Q: What is the target?

A: It is a DUF423 domain-containing protein from Oceanospirillum. The site is a largely hydrophobic surface formed almost entirely by helices.

Q: Here is the target sequence: MMEGIKGCIMPGNSRILYLIQIILRGDIGEICVLKTVLWGCVGLLGASSVFMDAGLSHGLGQQLTPDQLSSLKTAVYYQQINSIVIAIGLILASAKRSYLSLLPSLCFLLGTIAFSGGIYGKHLLALNTGMVTPAGGMVTALGWILLTLLGISYKLNSNHSTFR

And here is the starting design, an 89-residue minibinder: NEEKKLKKAIKKLMSELFKIVMKEIKKQVKKIKNSKDKKELKAALKVLLKMLKALFRFFINMTDPDSDPAMEAEVEQMFDEIEDILDDL

Predicted structure:
């Protein structure tokens, strides 16, 4: 991560802005690093959903009301589904300098963390997560709509080839 | 009070996300002008914008429709701008 970024500002709250700037500029090298991180996130979300499901089916689930258990199982289900969609988005993403190809995967990642994380926080950690879960659902809905835009983008380039 | 602060923060973050998405859609809409599939892409993007507009309005109603009306107006103006570009194609 190279000479052109050496002068970037380093304050803690600027890390989110820096990541957004990398995505918006579409730097090919920085996009490859982001894709690798996103693949790691897919693996962690998928594996942790399996472990959470097992825990809910055994000791952890015995301490929960039926309503809490139902909500937590829903969070696990969507975590698994959305992890698959993130992986699909990464497969569809081009190596070309287009951050648009990663935007659906980012929405699904953030949406899943908010949606399922909000439910986990509420029922397992007694946190007041309020609107976090519904906001996560809306971000994932936006992600689905962005997959349509990605398809339109590929047709506009007329260089559409087989998916990789 | 804490719930209201959270709703306001969520609304701000989601509105900024919509702004980013709308900027990208605007770029793609401008590319349609030179495309061989102009009719088909125009129709697809009109449906896409209707869906996004419905999603944004649903989101505003779920959070706090009375806070920061200038931010809501900015996003609605972006929808109008893109619809105008599409209609002129």
């Amino acid at each position: 991560m190279m000479e052109g970024i050496k002068g970037c500002i380093m304050p803690g709250n600027s890390r989110i802005l820096y990541l957004i700037q990398i995505i918006l500029r579409g730097d090919i090298g920085e996009i490859c690093v982001l894709k690798t991180v996103l693949w790691g996130c897919v693996g962690l979300l998928g594996a942790s959903s399996v472990f959470m499901d097992a825990g809910l089916s055994h000791g952890l689930g015995q301490q929960l009301t039926p309503d809490q258990l139902s909500s937590l199982k829903t969070a696990v289900y969507y975590q698994q589904i959305n992890s698959i969609v993130i992986a699909i988005g990464l497969i569809l993403a081009s190596a070309k300098r287009s951050y648009l190809s990663l935007l659906p995967s980012l929405c699904f990642l953030l949406g899943t963390i908010a949606f399922s994380g909000g439910i986990y926080g509420k029922h397992l950690l007694a946190l007041n997560t309020g609107m976090v879960t519904p906001a996560g659902g809306m971000v994932t809905a936006l992600g689905w709509i962005l997959l349509t835009l990605l398809g339109i983008s590929y047709k506009l380039n007329s260089n559409h080839s087989t998916f990789r | 009070n804490e719930e209201k602060k959270l709703k306001k923060a969520i609304k701000k973050l989601m509105s900024e996300l919509f702004k980013i998405v709308m900027k990208e859609i605007k770029k793609q809409v401008k590319k349609i002008k030179n495309s061989k599939d102009k009719k088909e892409l125009k129709a697809a993007l009109k449906v896409l914008l209707k869906m996004l507009k419905a999603l944004f309005r649903f989101f505003i109603n779920m959070t706090d429709p009375d806070s920061d009306p200038a931010m809501e107006a900015e996003v609605e103006q972006m929808f109008d701008e893109i619809e105008d570009i599409l209609d002129d194609l």

How do they meet?

A: The binder's first two helices lie against the target, chiefly along Met131 to Leu156. All structures here are computed, and each replacement's effect is inferred from those predictions rather than measured.

Q: The first candidate makes Lys31Gln, Leu52Ile and Met62Leu in the binder. Is it likely to gain or lose affinity?

A: It is predicted to gain a great deal, and becomes the current lead. All three positions keep their target partners: 31 meets Leu156, 52 meets Ile145, and 62 meets Met131 and Pro134. Elsewhere, binder Phe18 reaches target Leu142, while binder Glu24 packs against target Leu149 and binder Gln28 hydrogen-bonds to its backbone. The helices may seat better, but no single replacement can be credited.

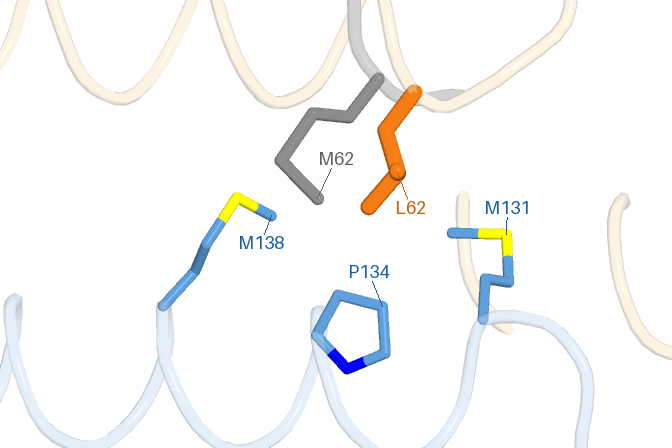
Met62Leu beside Met131, Pro134 and Met138, with the old side chain gray, the new one orange and target residues blue. Only one of the repeated predictions is pictured each time, with dashes for its possible hydrogen bonds; the text counts only contacts that most of the models share.

Q: With Ala44Tyr, Leu48Phe and Ile60Glu, is binding stronger or weaker?

A: Far weaker in the prediction, which cannot place the binder reliably. In the lead, Leu48 rests against target Thr148 and Leu149, Ala44 grazes target Ile152, and Ile60 has no consistent partner. Two aromatic rings may overcrowd this face of the second helix.

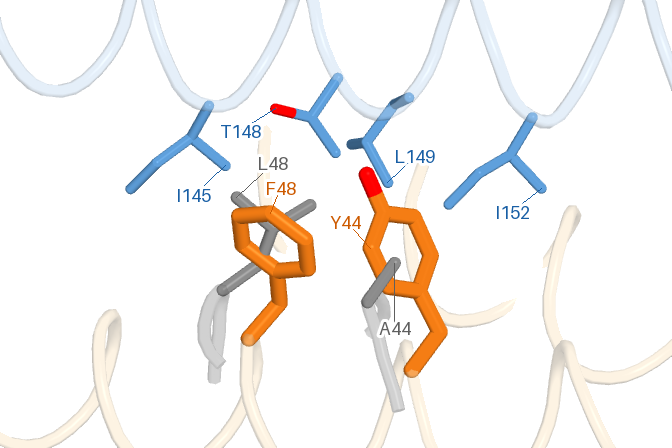
Leu48Phe and Ala44Tyr near target Ile145, Thr148, Leu149 and Ile152.

Q: How do Met14Leu, Gln28His and Phe58Leu change affinity?

A: They probably lower it. On the first helix, position 14 trades target Met138 and Val139 for Ala135. His28 keeps the backbone hydrogen bond but exchanges target Leu156 for Ser153, and Leu58 loses target Met138. Leucine may lack methionine's reach at 14, though the three effects cannot be separated.

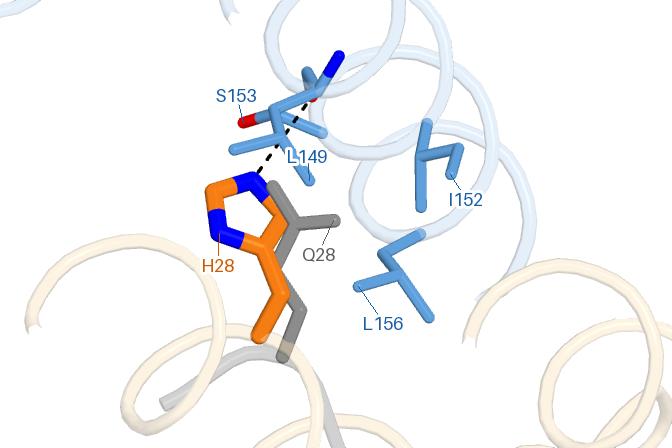
Gln28His among target Leu149, Ile152, Ser153 and Leu156.

Q: Are Lys7Glu and Phe58Met beneficial, detrimental or neutral?

A: Predicted to be beneficial, and both enter the current lead. Glu7, early in the first helix, lies against target Met131 as lysine did, so the contacts reveal no benefit from reversing the charge. Met58 only brushes target Met138, which binder Leu62 now reaches. The ring at 58 appears dispensable.

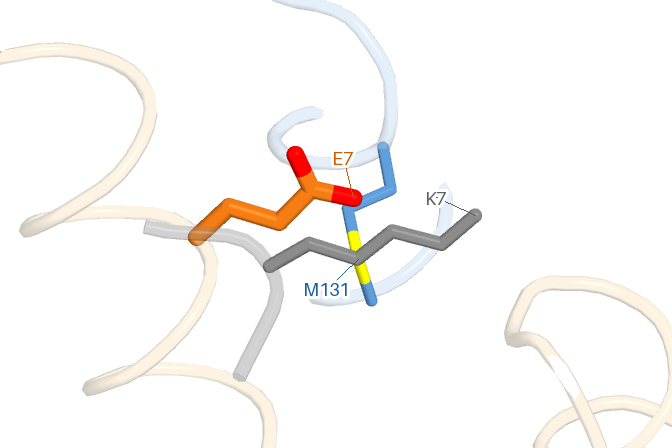
Lys7Glu beside target Met131, with the old binder laid onto the new pose.

Q: Do Gln28Leu and Leu55Met strengthen or weaken binding?

A: They are predicted to weaken it greatly. Leu28 still packs against target Leu149 and Ile152, but its hydrocarbon side chain cannot supply glutamine's hydrogen bond to the Leu149 backbone. Binder positions 28 and 31 both lose target Leu156. Met55, on the second helix, adds target Ile145 to Ala141 and Leu142, evidently without compensating.

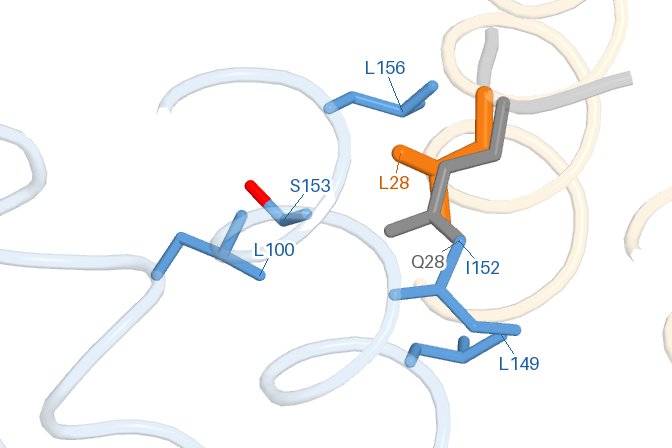
Gln28Leu near target Leu100, Leu149, Ile152, Ser153 and Leu156.

Q: What do Leu13Val, Leu17Thr and Glu40Arg do to the binder's grip?

A: The predicted grip loosens. Binder position 17 gives up target Cys107 and Val139 for Leu142, and small, polar threonine plausibly fills that greasy area less well. Val13 packs against target Ile16, which leucine only skimmed. Neither residue at 40 holds a target contact, but binder Asp37 loses its packing against target Lys155, perhaps disturbed by the added positive charge.

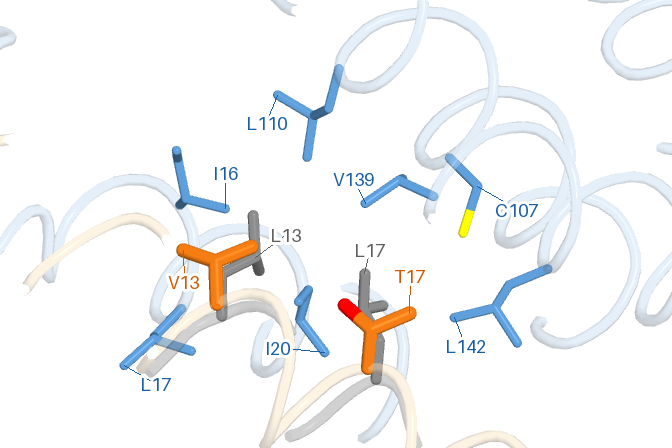
Leu17Thr and Leu13Val near target Ile16, Leu17, Cys107, Val139 and Leu142.

Q: Would Gln28Leu with Glu81Ala gain or lose affinity?

A: A large loss is predicted. Position 28 again forfeits its hydrogen bond, along with target Ile152 and Leu156, while picking up Ser153. Position 81, on the third helix, has no regular target contact in either form. That points toward Gln28Leu, although an indirect effect of Glu81Ala remains possible.

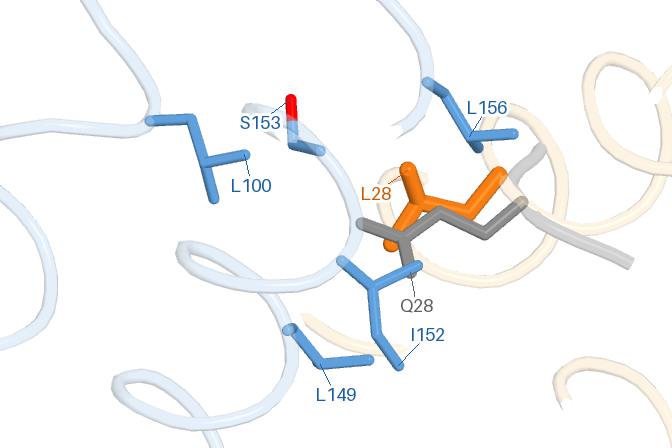
Gln28Leu with target Leu149, Ile152, Ser153 and Leu156.

Q: And with Lys23Asn, Gln28Leu and Leu55Met, is binding stronger or weaker?

A: Weaker than the current lead, by prediction. Leu28 again lacks the hydrogen bond and target Leu156, while Met55 adds target Ile145. The setback is milder than without Lys23Asn, but position 23 makes no lasting target contact, so the contacts leave that difference unexplained.

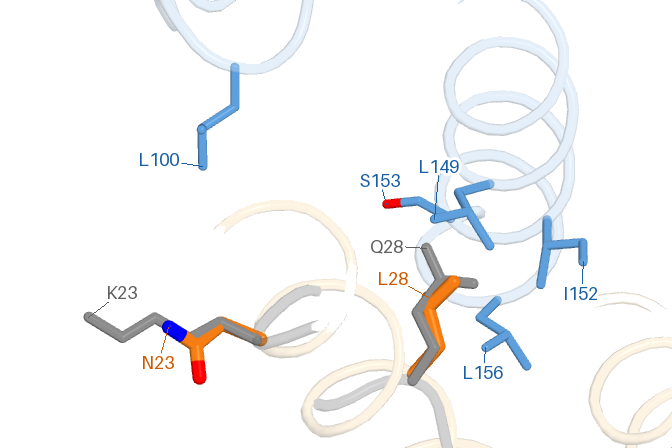
Gln28Leu and Lys23Asn, shown with target Leu100, Leu149, Ile152 and Leu156.

Q: How do Ile32Val, Asn34Lys and Met58Asn change affinity?

A: They probably raise it, and this candidate becomes the current lead. The shorter Val32 eases away from target Leu156, position 34 stays clear of the target, and Asn58 only grazes target Met138, as methionine did. Elsewhere, binder Leu6 gains target Val132 and binder Glu24 gains target Tyr99, while the second helix sheds contacts at 41 and 51. A subtle repositioning may explain the gain.

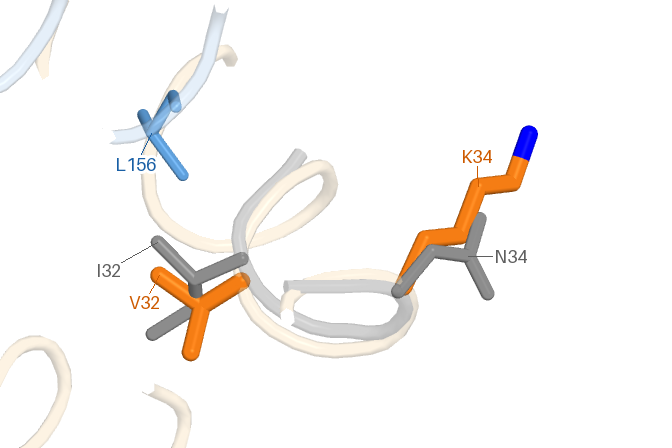
Ile32Val and Asn34Lys, shown with target Leu156.

Q: Which label fits Leu6Arg with Met51Ala: beneficial, detrimental or neutral?

A: Strongly detrimental in the prediction, and no dependable binding arrangement emerges. Binder Leu6 had rested on target Val132, a nonpolar partner that probably suits charged arginine poorly. Met51 had no firm target contact in the lead, but trimming it could affect the binder's own packing.

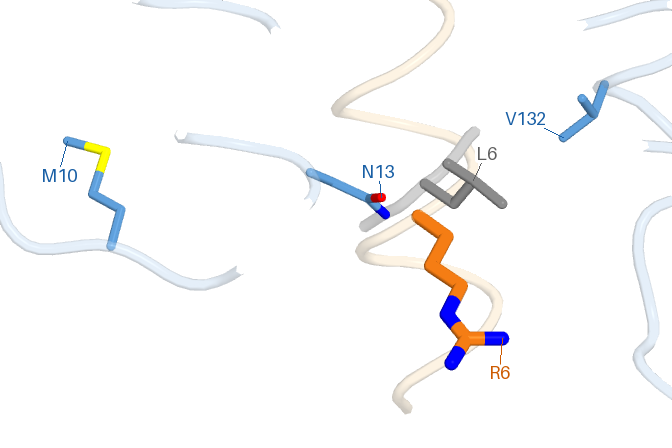
Leu6Arg near target Met10, Asn13 and Val132.

Q: Do Met14Gly, Ile20Thr and Val32Ile strengthen or weaken binding?

A: They are predicted to weaken it sharply. Glycine removes the side chain that covered target Met138 and Val139, and tends to destabilize helices. Thr20 keeps target Leu24 and adds Leu103, while Ile32 regains target Leu156. Binder Glu24, however, loses target Leu149 and Tyr99, including a hydrogen bond to the tyrosine. The gap at 14 is a plausible contributor.

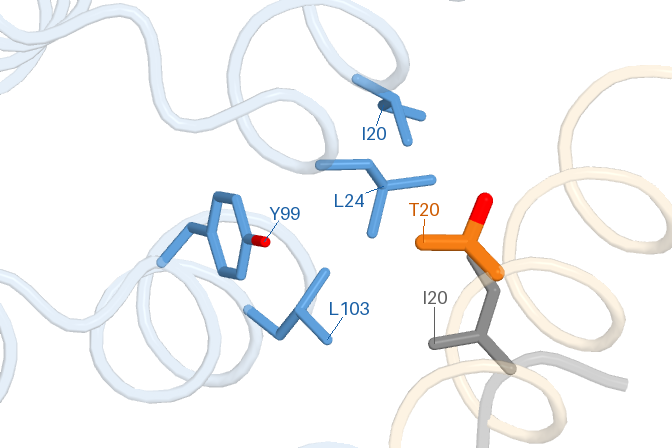
Ile20Thr near target Ile20, Leu24, Tyr99 and Leu103.

Q: How does the grip respond to Leu6Phe, Leu17Pro and Leu55Val?

A: It is expected to become much weaker. Phe6 loses target Val132, and the shorter Val55 keeps target Met138 and Ala141 but not Leu142. Pro17 exchanges target Cys107, Val139 and Leu142 for Leu110. Proline cannot donate a backbone hydrogen bond, so it may also kink the first helix.

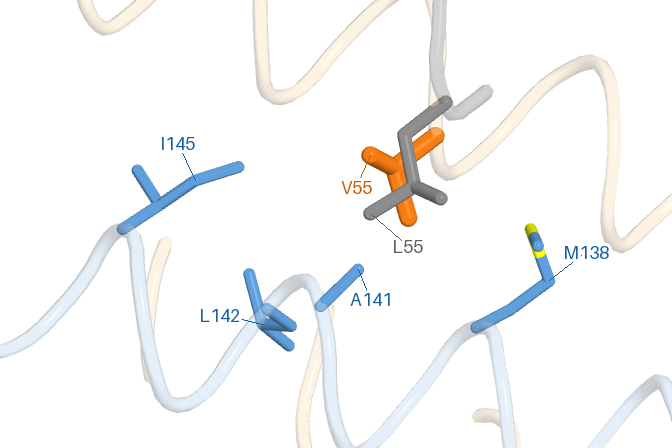
Leu55Val beside target Met138, Ala141, Leu142 and Ile145.

Q: Is a candidate with Ile10Ala, Glu40Ile and Leu62Phe likely to gain or lose affinity?

A: Likely to lose it. Ala10 no longer reaches target Met131 and Val132, and position 40 loses a glancing contact with target Lys155. Phe62 meets the same target residues as leucine: Met131, Pro134 and Met138. The ring adds no partners, so lost packing at 10 is the most visible explanation.

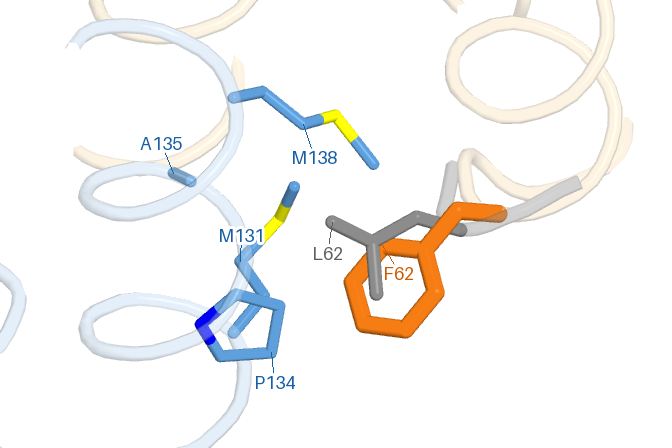
Leu62Phe against target Met131, Pro134, Ala135 and Met138.

Q: With Ile10Arg, Leu48Glu and Leu62Tyr, is binding stronger or weaker?

A: Predicted binding is far weaker, and the binder's placement becomes uncertain. Ile10 had covered target Met131 and Val132, and Leu48 had covered target Ile145, Thr148 and Leu149. Burying charges at either spot would probably be costly. Tyr62 also brings a hydroxyl to the nonpolar patch around target Pro134.

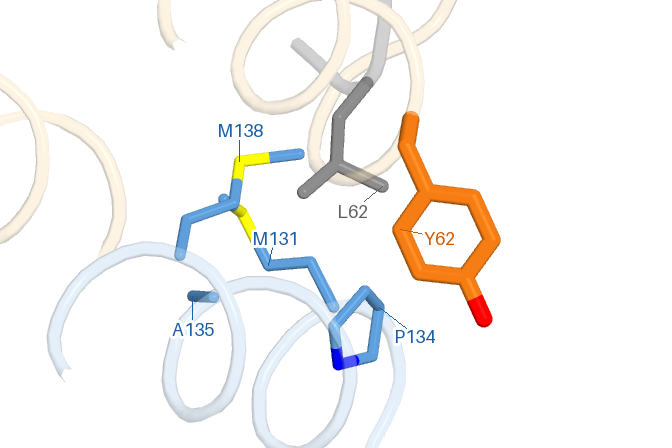
Leu62Tyr near target Met131, Pro134 and Met138, with the variant laid onto the earlier design's pose.

Q: How do Glu24Arg, Gln28Asn and Phe59Leu change affinity?

A: They probably lower it. Arg24 keeps target Leu100 but loses Leu149 and Tyr99, hydrogen bond included. Asn28 retains the backbone hydrogen bond and adds one to target Ser153, yet stops packing against Leu149 and Leu156. Leu59 sits closer against target Met138. Hydrogen bonding at 28 apparently does not make up for the lost contacts.

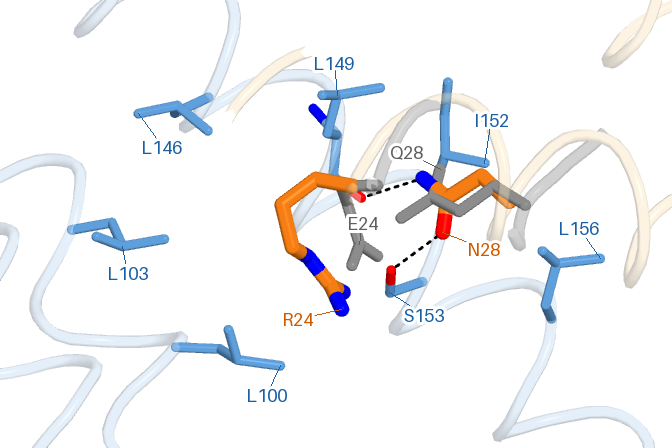
Gln28Asn and Glu24Arg near target Leu100, Leu149, Ile152, Ser153 and Leu156.

Q: Which design is best overall?

A: The lead completed by Ile32Val, Asn34Lys and Met58Asn. Relative to the start, it carries Lys7Glu, Lys31Gln, Ile32Val, Asn34Lys, Leu52Ile, Phe58Asn and Met62Leu. It is predicted to bind far better, with a confidently modelled interface.

Its sequence is: NEEKKLEKAIKKLMSELFKIVMKEIKKQVKQVKKSKDKKELKAALKVLLKMIKALFRNFINLTDPDSDPAMEAEVEQMFDEIEDILDDL

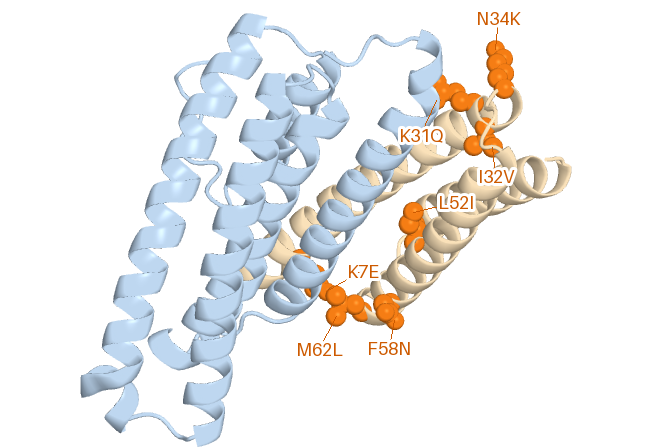
The final complex, with the target pale blue, the binder pale orange and side chains that differ from the start as orange spheres.

Q: What does this target want from a binder?

A: The predictions favor medium-sized hydrophobic side chains along two helices. On the first, binder Leu6 and Ile10 cover target Val132, Met14 covers Met138 and Val139, and Leu17 covers Cys107, Val139 and Leu142. On the second, Leu48, Ile52, Leu55 and Leu62 follow the target from Leu149 back to Met131.

They also favor polar residues that both pack and hydrogen-bond: binder Glu24 at target Tyr99, and binder Gln28 at the target Leu149 backbone. Binder Asp37 adds a salt bridge to target Lys155, while position 58 tolerates a small polar residue.

Since replacements came in groups, the warnings are inferences: avoid charges at 6, 10 and 48, aromatic bulk at 44 and 48, shrinking 10, 14 or 17, glycine or proline within the first helix, and replacing Gln28, especially with leucine.